# Designing a minibinder against aspartate 1-decarboxylase

The target is aspartate 1-decarboxylase from Bacteroidota, or possibly one domain of it: MKNYIHVLKSKIHRATVTQAELDYFGSITIDKNLMDATDIKPFEKVLITNMRNGARLETYALEGTPGTGEICMNGPSAHLVSPEDEILIMTFAMIPEEMASNHIPKVIFPADRNTRWDVYESQYH

The starting design is an 81-residue minibinder: MSRREELLERVREVLEEMMEISHKTGKLDELIYNLPSEVLKKVFQQKRIDDMVKYLEEKATDEEIEEVLEYLEEALEELRQ

The two are predicted to dock like this:
Amino acid sequence: MKNYIHVLKSKIHRATVTQAELDYFGSITIDKNLMDATDIKPFEKVLITNMRNGARLETYALEGTPGTGEICMNGPSAHLVSPEDEILIMTFAMIPEEMASNHIPKVIFPADRNTRWDVYESQYH
Amino acid sequence: MSRREELLERVREVLEEMMEISHKTGKLDELIYNLPSEVLKKVFQQKRIDDMVKYLEEKATDEEIEEVLEYLEEALEELRQ
């Protein structure tokens, strides 16, 4: 029997919230370019933490228009963020534990209001 | 009012009640993570109910709208419990 563990799959590190909208089903809309860069899929569950206030929430990802830098929190969780907040957006995967030492998460560091980013290429940060 | 228009109006009504319950209780998440069809995924990609209904009106066949409505009515009944 194999043991599986949860590891970080993707992280968008300190993305800037561009909008927070209450009157929608709960979700987070993310510029498709950021999703592609981190392999986050539509409807994938994401964990979000807010650098300003320490809020922590889970929701699902929706594709935003590529190139806009959009990060929009939708639904009741919009009470937990404000435009211009910096957030972490993370996804996790279950992998066999023997693969853990070779696993490399896909991490980006957005800049210029999420319209460009640096890619994390090293495994020890 | 045509059959298609009646279906779309009913879809809107169901989505509105689902959103109200979801905001109050938080129960919807499990349904969203496991949408069974591509049409339903496209609907919930729209996030606004008006745009969800518009997507169905512009892109879905009558049969697809009927299937969507059937799914949504079952989901609403589950959410009410």

The site combines a target loop carrying Asp23, Tyr24 and Phe25 with strands carrying Glu21, Phe43, Lys45, Tyr60, Glu63 and Asn74. At the start, the binder's Leu15, Met18, Met19, Leu28, Phe44 and Met52 gather around target Phe25, while its Ile32, Leu35, Lys41 and Phe44 cover target Phe43.

All structures and effects on binding here are computed rather than measured, and reflect how a structure prediction model judges the interface. Each variant is made from the running best and compared with it.

## Variant 1: Lys41Arg and Tyr71Trp

Problem: What happens when the binder takes Lys41Arg in helix 3 and Tyr71Trp in helix 5?

Solution: Predicted affinity rises, and both substitutions are carried forward. Arg41 keeps the lysine's contact with target Phe43 and adds a hydrogen bond to the backbone of target Pro42. Position 71 has no consistent target contact before or after. The new bond is a plausible cause, but neither substitution is tested alone.

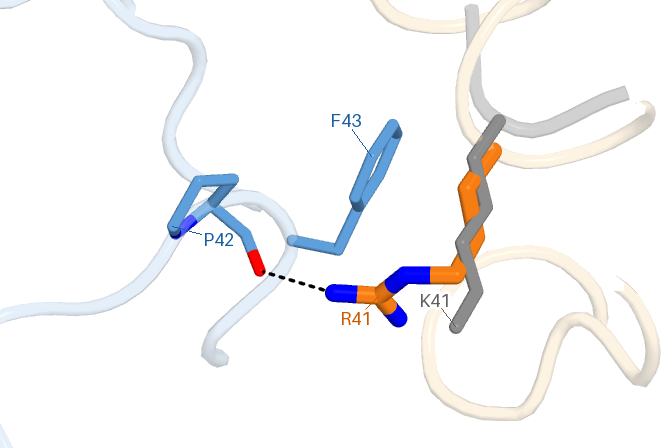
Lys41Arg beside target Pro42 and Phe43, with the old side chain gray, the new one orange and the target residues blue. Throughout, dashed lines are the polar contacts of just the one model drawn; the text follows the consensus of the predictions, so the two can differ.

## Variant 2: Arg48Phe

Problem: Arg48, in a binder loop, rests against target Tyr24. How does Arg48Phe fare?

Solution: This variant is predicted to bind more weakly and is dropped. The phenylalanine still meets Tyr24, but the neighbouring binder Lys47 loses a salt bridge to target Glu21. A rigid ring may unsettle the loop that positions this lysine.

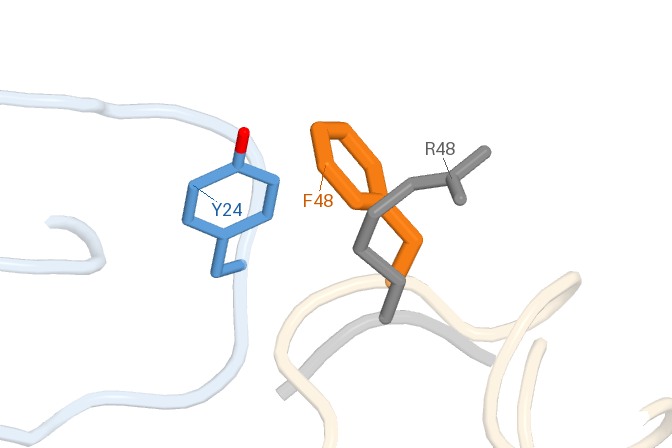
Arg48Phe next to target Tyr24.

## Variant 3: His23Met and Ile32Trp

Problem: What follows from pairing His23Met in helix 1 with Ile32Trp in helix 2?

Solution: Predicted affinity falls, so the running best stands. Met23 touches target Leu22 and Pro76 but lacks the histidine's hydrogen bond to the target's Tyr24 backbone. Trp32 stays on target Tyr60, trades Phe43 for Phe25 and bonds to the Gly26 backbone. Binder Asp29 also leaves Tyr60. The new contacts apparently do not make up for those lost, though either substitution could be responsible.

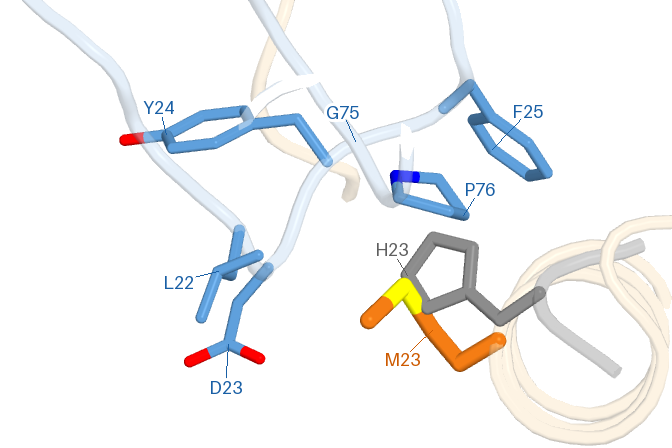
His23Met with target residues including Leu22, Tyr24 and Pro76.

## Variant 4: Met19Lys

Problem: Binder Met19 lies against target Tyr24 and Phe25. What does Met19Lys do at this helix 1 position?

Solution: Predicted affinity is about the same, and the running best keeps methionine. Lys19 forms a salt bridge with target Asp23 and retains Phe25, but gives up Tyr24. The charge pair and the lost packing may roughly cancel.

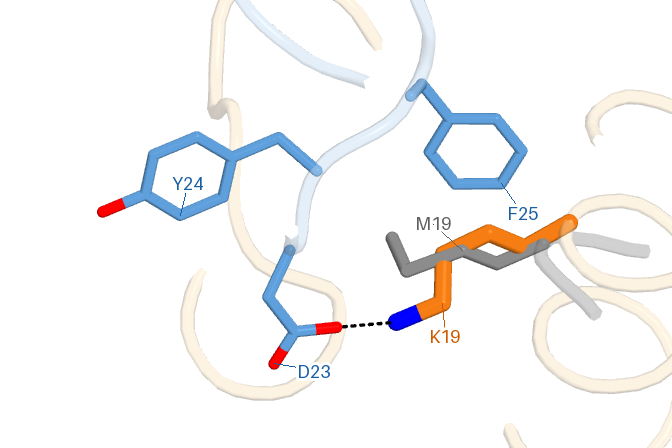
Met19Lys alongside target Asp23, Tyr24 and Phe25.

## Variant 5: Ile32Pro

Problem: Binder Ile32 spans target Phe43 and Tyr60. What is the effect of Ile32Pro?

Solution: The substitution is expected to reduce affinity and is not kept. Pro32 reaches only Tyr60. Binder Asp29 loses its contact with that ring, and binder His23 loses its bond to the target's Tyr24 backbone. Proline cannot donate a backbone hydrogen bond, so it may distort helix 2 and shift nearby residues.

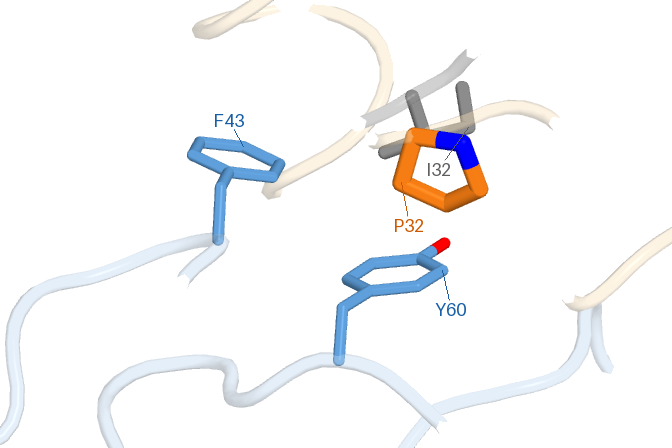
Ile32Pro with target Phe43 and Tyr60.

## Variant 6: Met18Leu, Met19Lys, Gln46His and Leu72Ala

Problem: How does the binder respond to Met18Leu and Met19Lys in helix 1, Gln46His in a loop and Leu72Ala in helix 5?

Solution: It is predicted to bind more tightly, and all four substitutions join the running best. Lys19 pairs with target Asp23, this time retaining both Tyr24 and Phe25. Leu18 only grazes Phe25, where methionine made fuller contact, and positions 46 and 72 have no steady partner on the target before or after. Binder Leu15 loses its Phe25 contact, and Arg41 its bond to target Pro42.

These contacts do not readily explain the gain. Met19Lys alone makes little difference, so the other substitutions, or the combination, presumably matter.

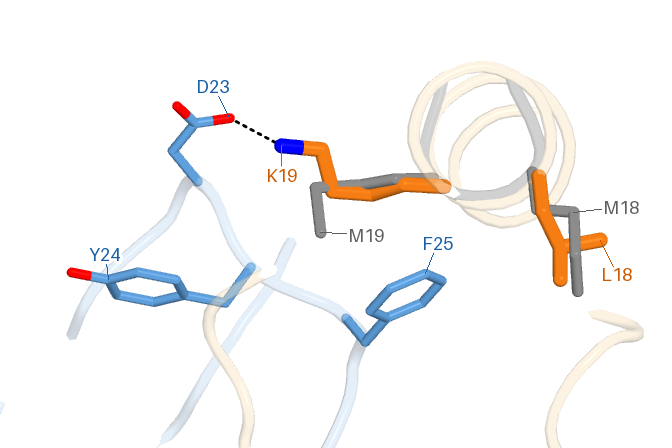
Met19Lys and Met18Leu near target Asp23, Tyr24 and Phe25.

## Variant 7: Tyr33Phe

Problem: Tyr33, in binder helix 2, leans on target Lys45 and Tyr60. What comes of removing its hydroxyl with Tyr33Phe?

Solution: Predicted affinity is lower, and tyrosine stays. Phe33 keeps both partners and adds target Thr59, while binder Leu18 settles against target Phe25. The result suggests that the hydroxyl is useful, although the contacts do not show why.

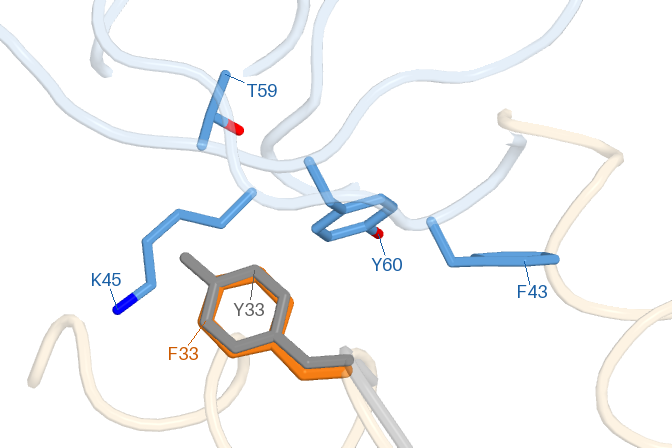
Tyr33Phe among target Phe43, Lys45, Thr59 and Tyr60.

## Variant 8: His23Met, Phe44Trp, Gln45His and Lys47Ile

Problem: What if His23Met accompanies Phe44Trp and Gln45His in helix 3, and Lys47Ile in the following loop?

Solution: Predicted affinity falls, and the set is discarded. Ile47 still touches target Tyr24 and Asn74, but cannot make the lysine's salt bridge to Glu21 or its hydrogen bond to Asn74. Met23 and His45 forfeit bonds to the target backbone at Tyr24 and Glu63, respectively. Trp44 keeps target Phe25 and Phe43, and binder Asp29 gains a hydrogen bond to target Thr59. The net loss of polar contacts is a likely cause, though no single substitution can be blamed.

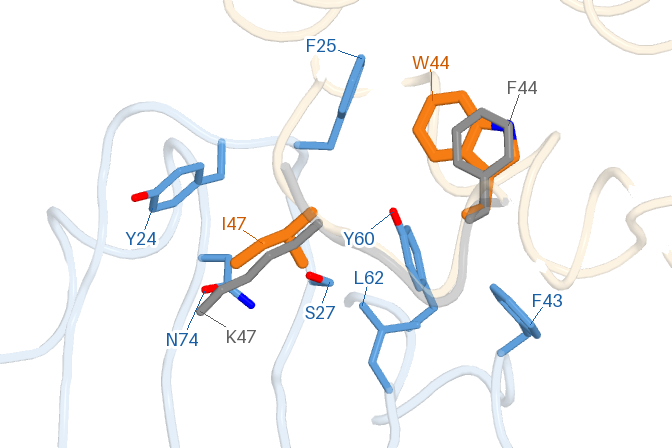
Lys47Ile and Phe44Trp with target residues including Tyr24, Phe25, Phe43 and Asn74.

## Variant 9: Lys47Val and Met52Tyr

Problem: Where does Lys47Val lead when combined with Met52Tyr in helix 4?

Solution: The variant is predicted to bind far more weakly and is set aside. Val47 remains against target Tyr24 and Asn74, without the Glu21 salt bridge or the Asn74 hydrogen bond. Tyr52 meets target Phe25 as methionine did, and binder Leu18 gains contact there. The missing lysine probably hurts, and a stiff tyrosine may also fit less well than flexible methionine.

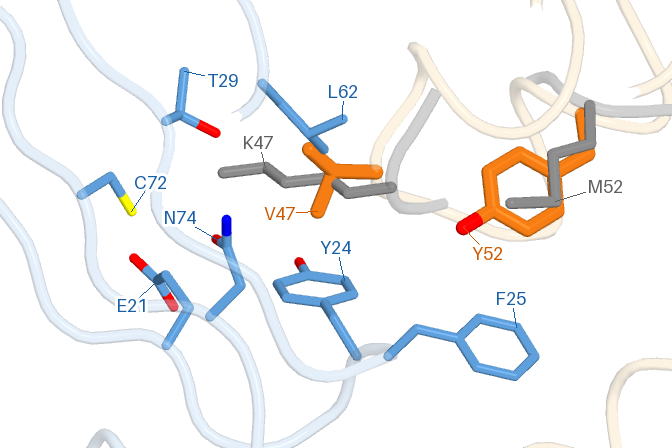
Lys47Val and Met52Tyr with target residues including Glu21, Tyr24, Phe25 and Asn74.

## Variant 10: Arg48Ala

Problem: What happens when Arg48Ala trims this loop side chain to a methyl group?

Solution: Predicted affinity is higher, and Ala48 enters the running best. Alanine still reaches target Tyr24, and binder Leu18 now sits against target Phe25. The Tyr24 contact evidently needs little bulk. Taken with Arg48Phe, this suggests that a small residue lets the loop settle more comfortably.

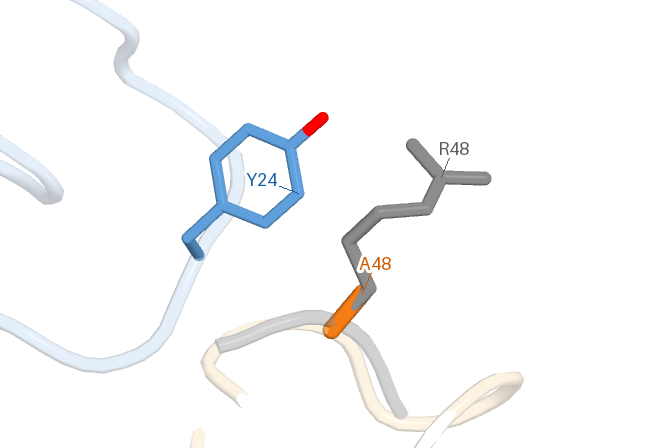
Arg48Ala next to target Tyr24.

## Variant 11: Ser22Ile, Glu30Trp, Ile32Leu and Tyr33Gln

Problem: How does Ser22Ile in helix 1 fare with Glu30Trp, Ile32Leu and Tyr33Gln in helix 2?

Solution: Predicted affinity falls sharply, and none is kept. Gln33 loses target Lys45 and only brushes Tyr60, while Trp30 lacks even the glutamate's faint contact with Lys45. Leu32 keeps target Phe43 and Tyr60, and Ile22 meets Phe25 more fully than serine did.

Elsewhere, binder Leu28 gains target Gly26 and Tyr60, and binder Asp29 forms a salt bridge with Lys45. However, the binder's Gln45 and Lys47 lose hydrogen bonds to the target backbone at Glu63 and Phe25. Such scattered changes suggest that the whole binder shifts, perhaps partly because the Tyr33 ring is gone.

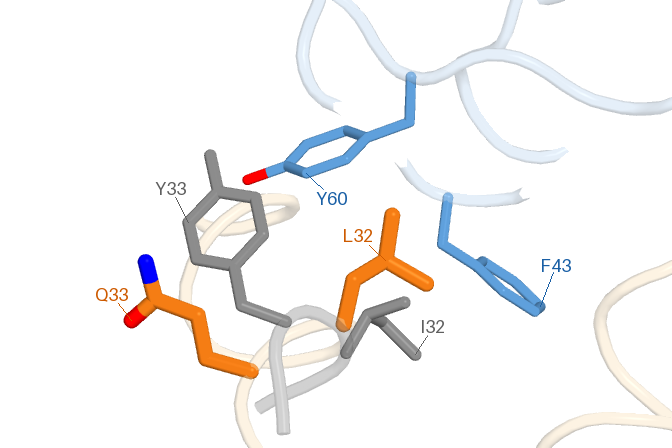
Tyr33Gln and Ile32Leu by target Phe43 and Tyr60, with the old binder laid onto the new pose.

## Variant 12: Lys47Trp and Ala48Asn

Problem: What do the adjacent loop substitutions Lys47Trp and Ala48Asn do?

Solution: They are expected to reduce affinity greatly, leaving the running best unchanged. Both residues touch target Tyr24, and the backbone of Trp47 still bonds to that of target Phe25. The links to target Glu21 and Asn74 vanish. This again points to the lysine's charged tip, although the larger residue at 48 may contribute.

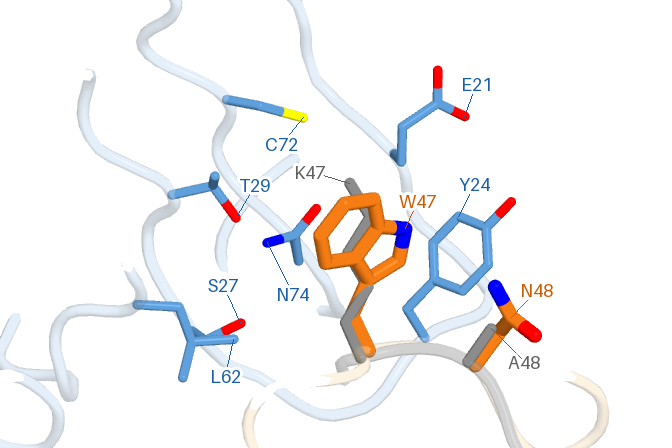
Lys47Trp and Ala48Asn with target residues including Glu21, Tyr24 and Asn74.

## Variant 13: His23Gln and Tyr33Phe

Problem: What results from making His23Gln and Tyr33Phe together?

Solution: Predicted affinity is much lower, and the pair is dropped. Gln23 stays against target Pro76 but, although polar, does not reproduce the bond to the Tyr24 backbone. Phe33 again adds target Thr59, and binder Lys47 loses its backbone bond to target Phe25. The fall exceeds that for Tyr33Phe alone, which suggests a role for His23, though that earlier comparison uses a different running best.

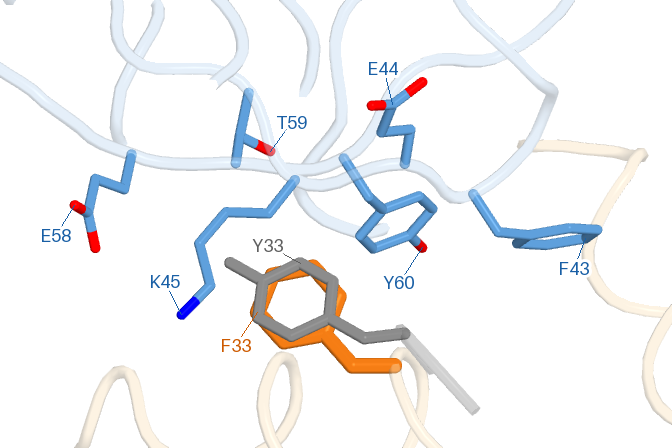
Tyr33Phe with target residues including Lys45, Thr59 and Tyr60.

## Variant 14: Glu30Lys, Arg41Asn, Phe44Glu and Lys47Arg

Problem: Glu30Lys, Arg41Asn, Phe44Glu and Lys47Arg rearrange the binder's charged groups. With what effect?

Solution: Predicted affinity falls steeply, and the variant is discarded. The model cannot place it reliably, so only the old contacts are informative. Phe44 bridges target Phe25 and Phe43, Arg41 touches Phe43, Lys47 pairs with target Glu21, and Glu30 skims target Lys45. Burying a glutamate between aromatic rings is probably costly, but that change is not isolated.

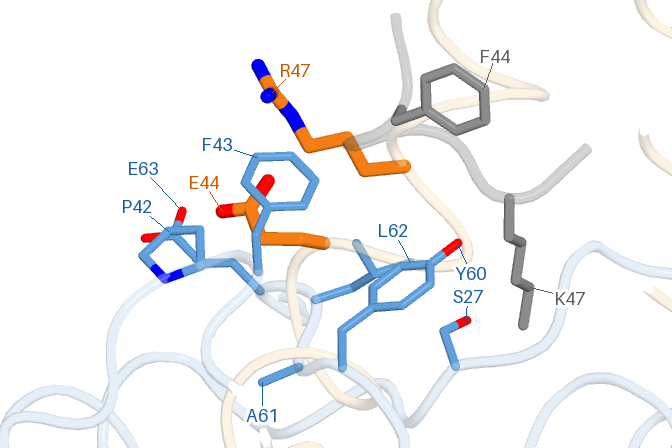
Lys47Arg and Phe44Glu near target Phe43, Tyr60 and Leu62, with the variant laid onto the earlier design's pose.

## Variant 15: Leu15Gln

Problem: In the running best, Leu15 of helix 1 again touches target Phe25. How does Leu15Gln fare?

Solution: The binder is predicted to bind much more weakly, so leucine stays. No dependable bound arrangement emerges. A polar amide may disrupt the nonpolar cluster around Phe25, the packing of the binder's own helices, or both.

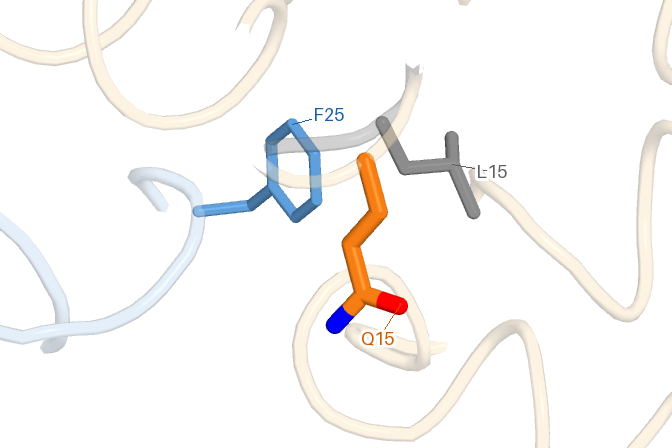
Leu15Gln beside target Phe25, with the variant superimposed on the earlier design's pose.

## Variant 16: Leu18Tyr, Leu35Phe, Ala48Val and Met52Phe

Problem: What happens when Leu18Tyr, Leu35Phe, Ala48Val and Met52Phe enlarge side chains across the interface?

Solution: Predicted affinity is far lower, and the running best stands. The variant's placement is too uncertain to assign contacts. Before the change, Leu18 and Met52 meet target Phe25, while the loop residues Leu35 and Ala48 meet target Phe43 and Tyr24, respectively. Crowding is a reasonable inference, but it cannot be pinned on one position.

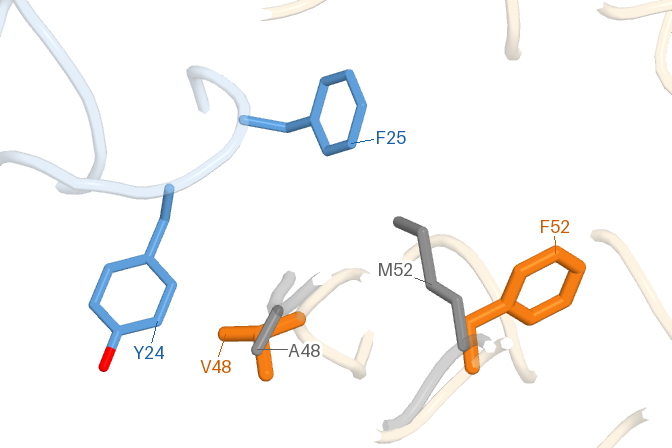
Ala48Val and Met52Phe by target Tyr24 and Phe25, with the variant laid onto the earlier design's pose.

## The final design

Variant 10 is the overall best and is predicted to bind far more tightly than the starting design. It carries Met18Leu, Met19Lys, Lys41Arg, Gln46His, Arg48Ala, Tyr71Trp and Leu72Ala.

Its sequence is: MSRREELLERVREVLEELKEISHKTGKLDELIYNLPSEVLRKVFQHKAIDDMVKYLEEKATDEEIEEVLEWAEEALEELRQ

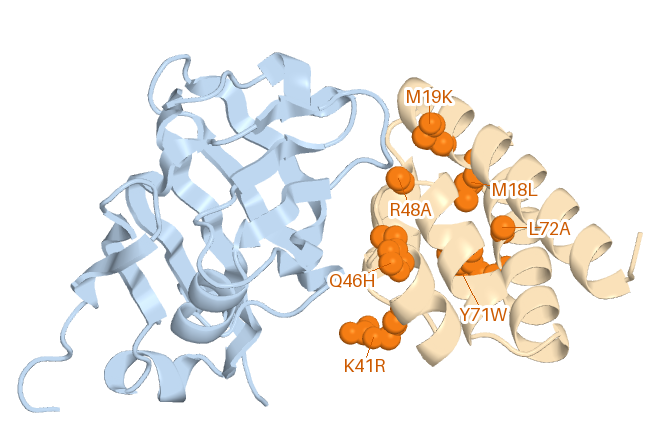
The final complex, with the target pale blue, the binder pale orange and the side chains that differ from the start as orange spheres.

## What this target wants from a binder

The predictions favor a nonpolar surface fitted around the target's aromatic rings. The binder's Leu15, Leu18, Leu28, Phe44, Ile49 and Met52 surround target Phe25, and its Ile32, Leu35, Arg41 and Phe44 cover target Phe43. Binder Asp29, Ile32 and Tyr33 meet target Tyr60. Single substitutions support leucine over glutamine at 15, isoleucine over proline at 32, tyrosine over phenylalanine at 33, and a small alanine at 48.

Around this core, the predictions favor well-placed polar groups: Lys47 for target Glu21 and Asn74, His23 for the target's Tyr24 backbone, and Gln45 for its Glu63 backbone. That evidence comes from combined substitutions and is less certain. Binder Lys19 pairs with target Asp23, but alone brings no clear predicted gain.

The changes to avoid, on these predictions, are polar or charged residues in the nonpolar core, proline at 32, an aromatic ring at 48, replacement of Lys47 or His23, and enlargement of several core side chains at once.